A surface dotted with carboxylates, with aromatic and small nonpolar side chains between them, poses an awkward problem: a binder has to cover the greasy parts without stranding the charges away from water. That was the situation at this largely helical site on an effector-associated domain-containing protein from Brasilonema. Nothing was tested at the bench, so every structure and every change in binding described here was a computer prediction.

The target sequence: MWGITGSQSSAQQKPTELWFNGDRLQQFHKALLSAFPTTAKLKQMVRFKLDENLEAIAGGANHSEVVSNLIEWADAEGRLEELLTAARKDNPGNPALKRFDEQMRGG

The starting 75-residue minibinder: MSLEELRAIIEIFKREGVSAEEIRAFARLLRGYYRENRGSPEGEEYRRLVREAYRLLRERFREERARRAAAAAAQ

The binder met the target through its second and third helices and the loop between them. Each design was built on the best one so far, the incumbent, and compared with it. All mutations were in the binder.

The first design combined R31D and R35H. Both arginines had formed salt bridges with target Glu72, and Arg31 also hydrogen-bonded to target Asn69. It ranked lower than the start. The binder could not be placed reliably, but swapping two cations for an anion and a mostly neutral histidine probably suited this acidic patch poorly.

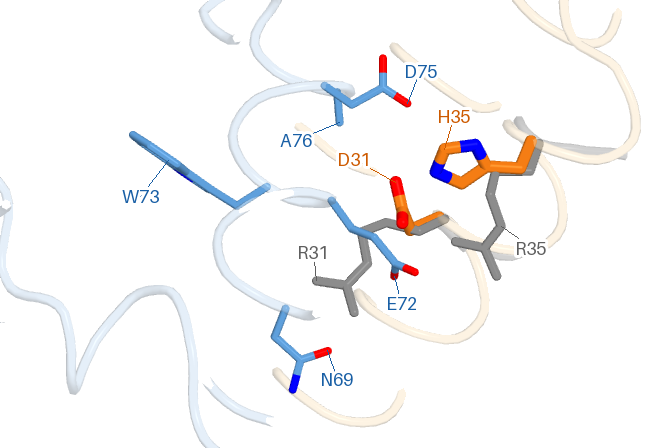
R31D and R35H overlaid on the earlier pose near target Asn69, Glu72 and Asp75, with old side chains gray, new ones orange and target residues blue. The close-ups each come from a single predicted structure, whose polar contacts are dashed; a bond that most other predictions lack is treated as absent in the text.

Next came Y34R, V50Y and R51K. Tyr34 had rested against target Asp75 and Ala76, Val50 against Ala76, and Arg51 only grazed that area. The set was predicted to be very harmful, and no dependable binding mode emerged. A tyrosine may have been too bulky for the valine's place, though the other mutations could also have been responsible.

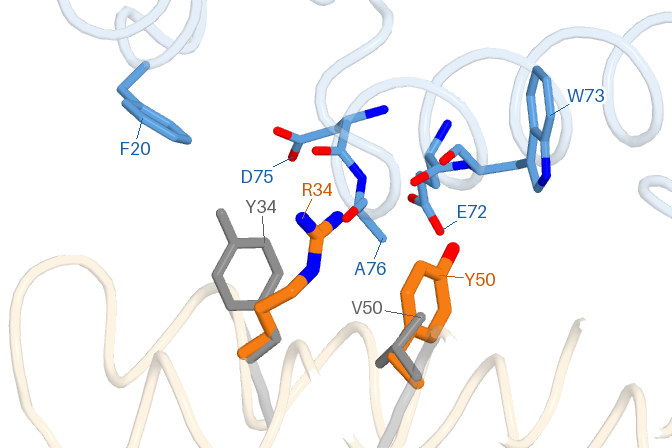
Y34R and V50Y superimposed on the earlier pose, near target Asp75 and Ala76.

R31F, R47I and F61I removed Arg31's bonds to target Asn69 and Glu72, Arg47's hydrogen bonds to the backbone of target Asp75 and Ala76, and the ring lying over target Asn53, Glu55 and Ala56. This design ranked far lower, with an uncertain pose. None of the incoming side chains could donate a hydrogen bond, a plausible handicap on so oxygen-rich a surface.

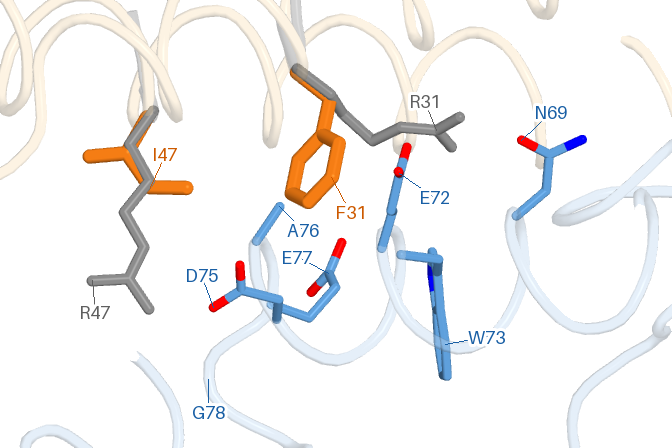
R31F and R47I laid onto the earlier pose, with target Asn69, Glu72, Asp75 and Ala76.

R31Y again replaced the arginine facing target Asn69 and Glu72, this time alongside Y33N, at a position with no lasting target contact. The pair ranked far higher and became the incumbent. Tyr31 lay against Glu72 and target Asp75 and hydrogen-bonded to the latter, while binder Arg28 picked up Asn69 and salt bridges to target Glu65 and Glu72. Binder Arg35 and Arg58 lost their bridges to Glu72 and Glu77, and Arg65 no longer sat near the like-charged target Lys43. A ring with a polar tip plausibly drove this rearrangement, but Asn33, though still out of contact, could have contributed.

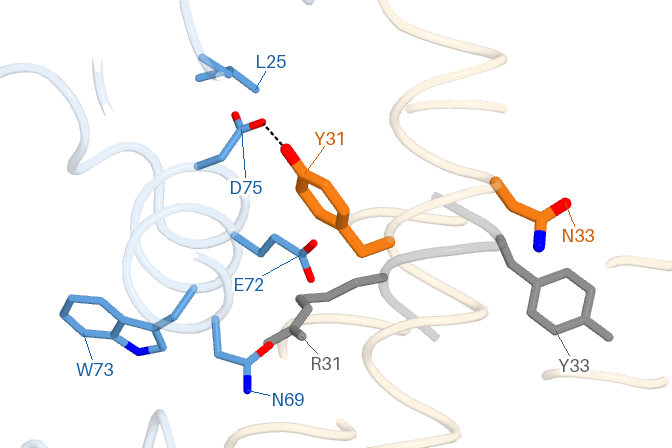
R31Y and Y33N, with target Asn69, Glu72 and Asp75.

R51H and R65H were then tried on helix 3, where Arg51 now bridged to target Glu77 and Arg65 had no steady partner. They were predicted to do considerable harm. His51 still touched and hydrogen-bonded to Glu77, but the salt bridge was gone, and His65 stayed out of contact. Binder Arg28, Arg35 and Tyr54 also lost polar interactions, suggesting that losing positive charge loosened the wider interface.

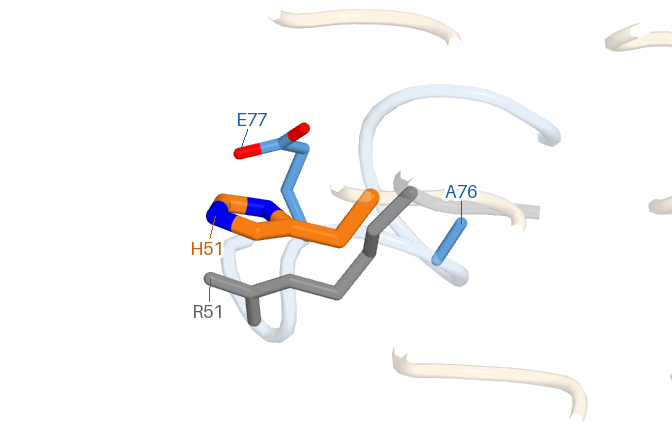
R51H beside target Ala76 and Glu77.

Another design carried R24S, Y31M and R58Q. Arg24 had covered target Gly59, Tyr31 held Glu72 and Asp75, and Arg58 paired with Glu52 while touching Ile57. It fell far below the incumbent and could not be docked with confidence. Methionine could not reproduce the tyrosine's hydroxyl bond, and losing two arginines may have compounded that.

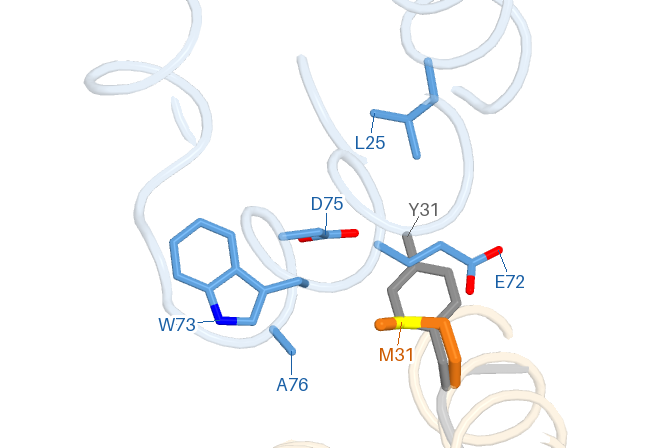
Y31M set onto the earlier pose, near target Glu72 and Asp75.

R24L, L57R and F61Y all faced one stretch of the target: Arg24 sat on Gly59, Leu57 just brushed Ala56 and Ile57, and Phe61 lay on Glu55 and Ala56. The combination was predicted to be helpful and became the incumbent. Leu24 touched Gly59 and target Asn69, Arg57 hydrogen-bonded to the backbone of Glu55 and Ala56, and Tyr61 kept the ring contacts while adding a hydrogen bond to Glu55. Binder Tyr54 switched its backbone partner from target Trp73 to Asn69. Supplying donors to available oxygens was a likely benefit, though the credit could not be divided.

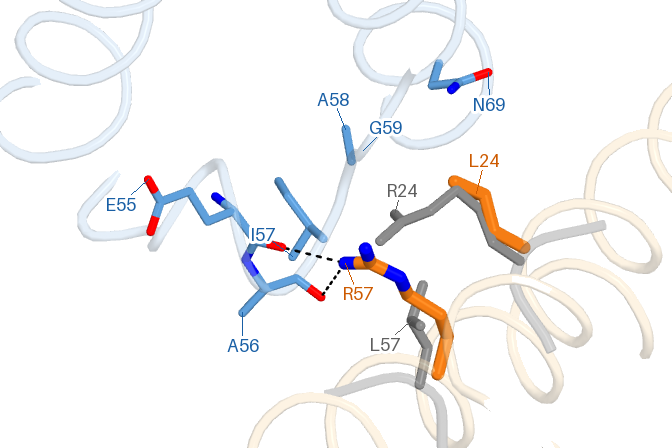
R24L and L57R, with target Glu55, Ala56, Gly59 and Asn69.

R28Y and R58V took away arginines on opposite sides of the site, Arg28 engaging target Glu65, Asn69 and Glu72, and Arg58 bridging to Glu52. The design ranked lower. Tyr28 leaned on Glu72, and Val58 on target Ala56 and Ile57, but this packing apparently did not repay the lost charge pairs.

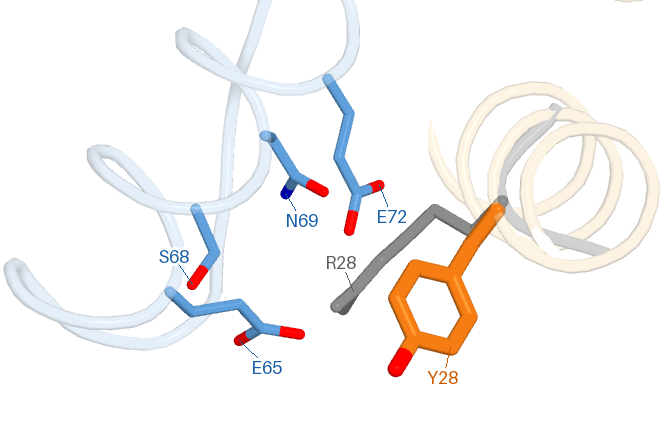
R28Y among target Glu65, Ser68, Asn69 and Glu72.

L24F, Y31L and Y54F changed the leucine on target Gly59 and Asn69, the tyrosine bonded to Asp75, and the tyrosine that lay on Trp73 and bonded to Asn69's backbone. Predicted binding suffered badly, and the pose became unreliable. Deleting both hydroxyls was one plausible cause, and crowding by the larger Phe24 was another.

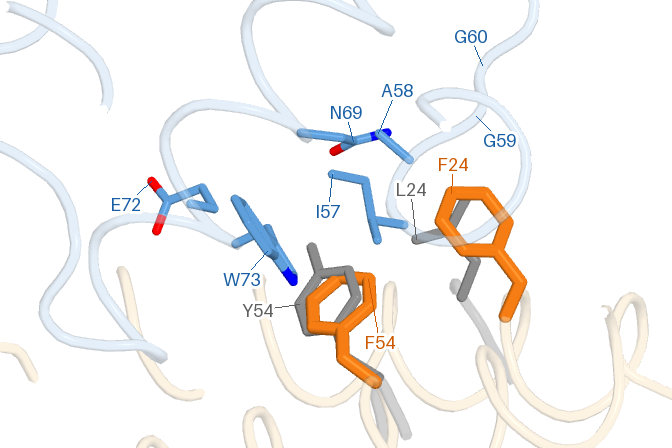
Y54F and L24F, with target Gly59, Asn69 and Trp73.

R28Y returned with Y61I, replacing the arginine at target Glu65, Asn69 and Glu72 and the tyrosine at Glu55 and Ala56. This pairing ranked far lower. Tyr28 kept a hydrogen bond to Asn69 but offered no charge, Ile61 reached only Ala56, and binder Tyr54 lost its bond to Asn69's backbone. Giving up acidic partners on both helices probably explained the drop.

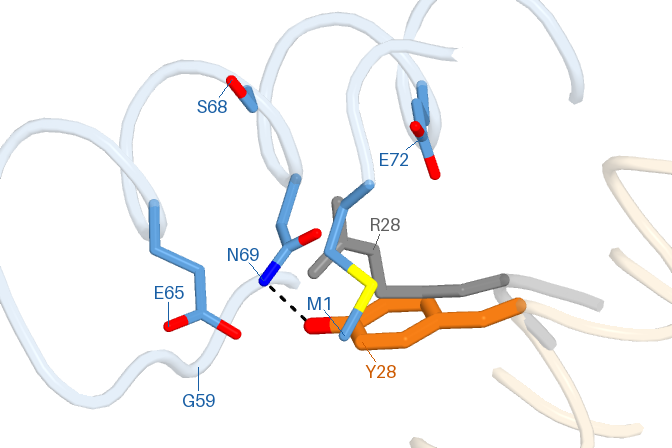
R28Y near target Glu65, Asn69 and Glu72.

L24P, R28Q and R38L altered the leucine on target Gly59 and Asn69, that same Arg28, and a loop arginine that touched target Phe20 and bridged to Asp75. Together they were predicted to be harmless, ranking about level, and the incumbent stayed. Gln28 hydrogen-bonded to target Glu65 and Asn69, Pro24 only skimmed Asn69, and Leu38 found no steady contact, while binder Arg57 settled against target Ile57. Glutamine's hydrogen bonds may have stood in for the salt bridges, so charge at position 28 did not look essential.

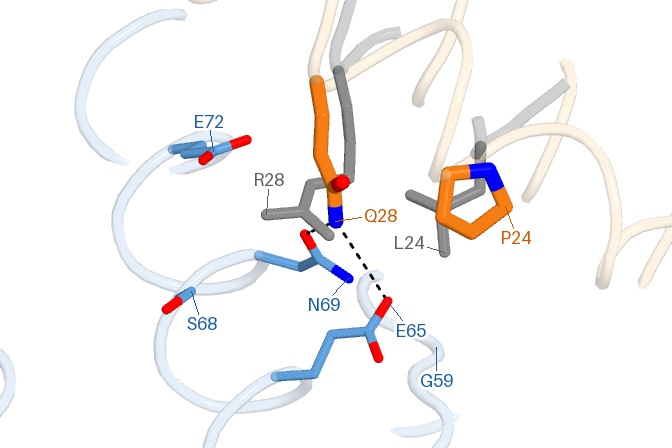
R28Q and L24P, with target Gly59, Glu65 and Asn69.

R38L was also combined with F13I and S40T. Of the old residues, only Arg38 steadily touched the target, at Phe20 and Asp75. This design ranked higher and took over as incumbent. Leu38 now lay against Phe20, as did binder Arg35, and Ile13 and Thr40 remained out of contact. Binder Tyr54 traded its backbone bond for another hydrogen bond to target Asn69, while Arg28 lost its own. Leucine was a reasonable partner for an aromatic ring, but R38L had appeared before without a net gain, so its companions may have mattered.

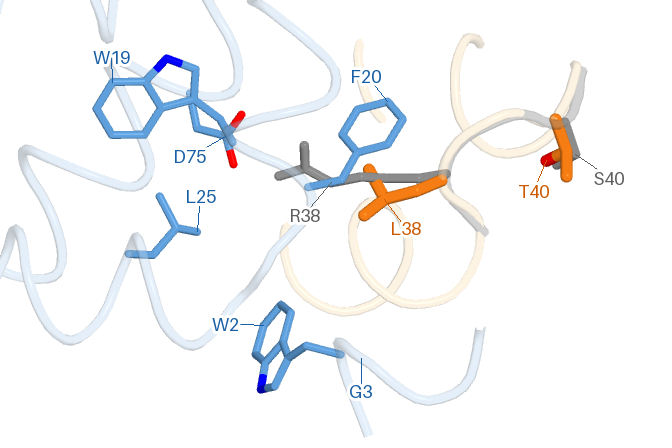
R38L and S40T, with target Trp19, Phe20 and Asp75.

R51Y and R57F put rings in place of Arg51, which touched target Ala76 and bridged to Glu77, and Arg57, which bonded to the backbone of Glu55 and Ala56. The ranking dropped sharply, and no trustworthy pose remained. Presumably the rings could not substitute for long, charged hydrogen-bond donors.

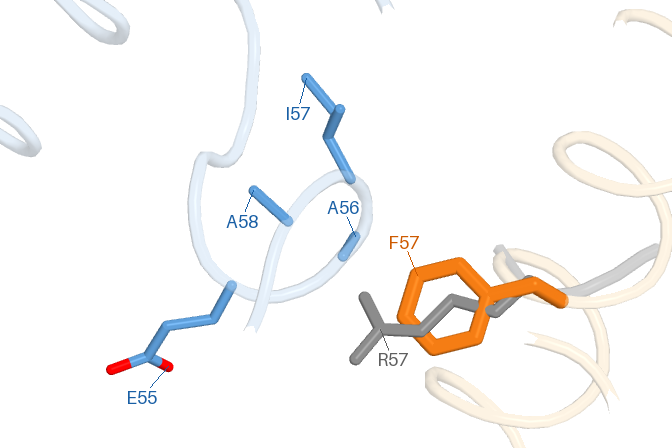
R57F overlaid on the earlier pose, near target Glu55, Ala56 and Ile57.

L38A, Y54F and R57I trimmed the residues contacting, respectively, target Phe20, Asn69 and Trp73, and the Glu55 and Ala56 backbone. They were predicted to be strongly harmful. The binder shifted, Ala38 and Ile57 had no steady contacts, and Phe54 hardly reached Trp73. Binder Arg28 lost its bridge to target Glu72, and Arg35 let go of Trp19 and Phe20. Too many anchors had probably gone at once.

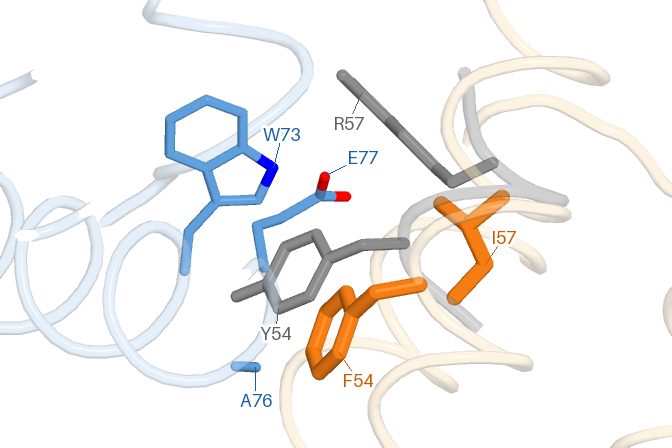
Y54F and R57I, with the old binder laid onto the new pose near target Trp73, Ala76 and Glu77.

Y34F, L38V and Y61I replaced a tyrosine that grazed target Asp75, the leucine on Phe20, and the tyrosine on Glu55 and Ala56. The result ranked far below the incumbent. Phe34 lay against Asp75 and Val38 still met Phe20, but Ile61 again kept only Ala56. Binder Arg28, Arg47 and Arg51 gained hydrogen bonds, while the Arg51 bridge to target Glu77 and the Tyr54 bond to Asn69 disappeared. Losing Glu55 was a reasonable suspect, as every design with Ile61 had fared badly.

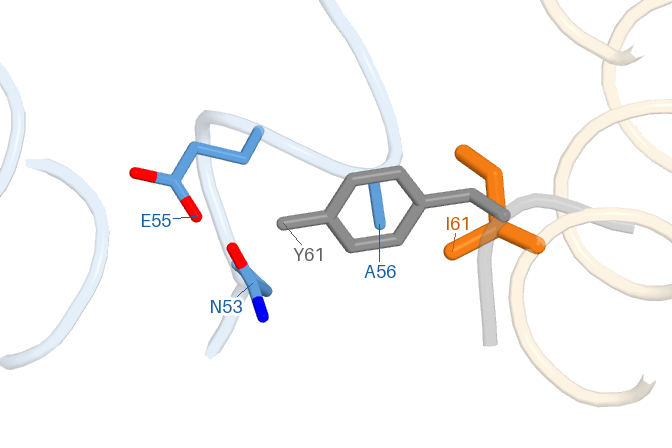
Y61I beside target Asn53, Glu55 and Ala56.

L38M, V50F and R58Q changed the residues facing target Phe20, Ala76 and Glu52, respectively. This set was predicted to be very damaging, and its placement was uncertain. As with V50Y, a ring may not have fitted against Ala76, although the lost Arg58 salt bridge was an equally untested explanation.

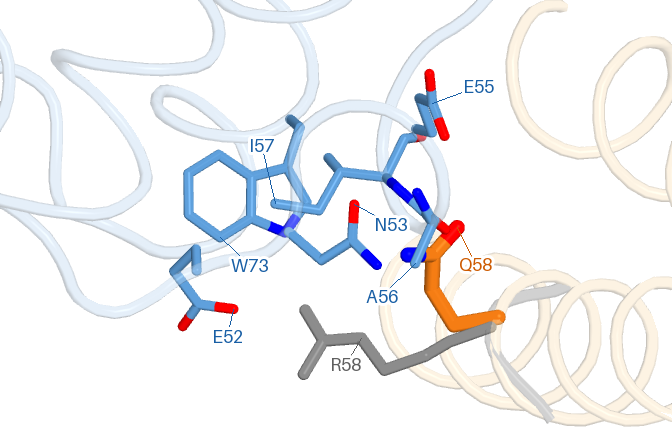
R58Q superimposed on the earlier pose, near target Glu52, Ala56 and Ile57.

The best design overall therefore carried R31Y, Y33N, R24L, L57R, F61Y, F13I, R38L and S40T. It ranked far higher than the start, with a confidently predicted interface.

Its sequence: MSLEELRAIIEIIKREGVSAEEILAFARLLYGNYRENLGTPEGEEYRRLVREAYRLRRERYREERARRAAAAAAQ

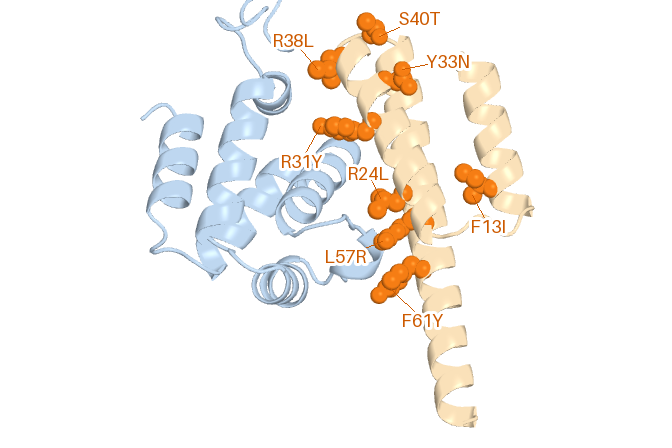
The final complex, with the target pale blue, the binder pale orange and side chains that differ from the start as orange spheres.

For this target, the predictions favored tyrosines that could both cover surface and hydrogen-bond: binder Tyr31 at target Glu72 and Asp75, Tyr54 at Trp73 and Asn69, and Tyr61 at Glu55 and Ala56. Around them, they favored arginines reaching acids, with binder Arg28 at target Glu72, Arg35 at Asp75, Arg51 at Glu77 and Arg58 at Glu52, although glutamine was tolerated at 28. Backbone oxygens were partners too, with binder Arg35 bonding to target Trp19 and Phe20, Arg47 to Ala76, and Arg57 to Glu55 and Ala56. Modest aliphatic side chains filled the rest: binder Leu24 on target Gly59 and Asn69, Leu38 on Phe20, and Val50 on Ala76.

The predictions disfavored an acid at binder position 31, rings at 50, and replacing those three tyrosines or the interface arginines of helix 3 with nonpolar residues. Because every design changed several positions, these preferences were patterns across combinations, and no single mutation's effect was isolated.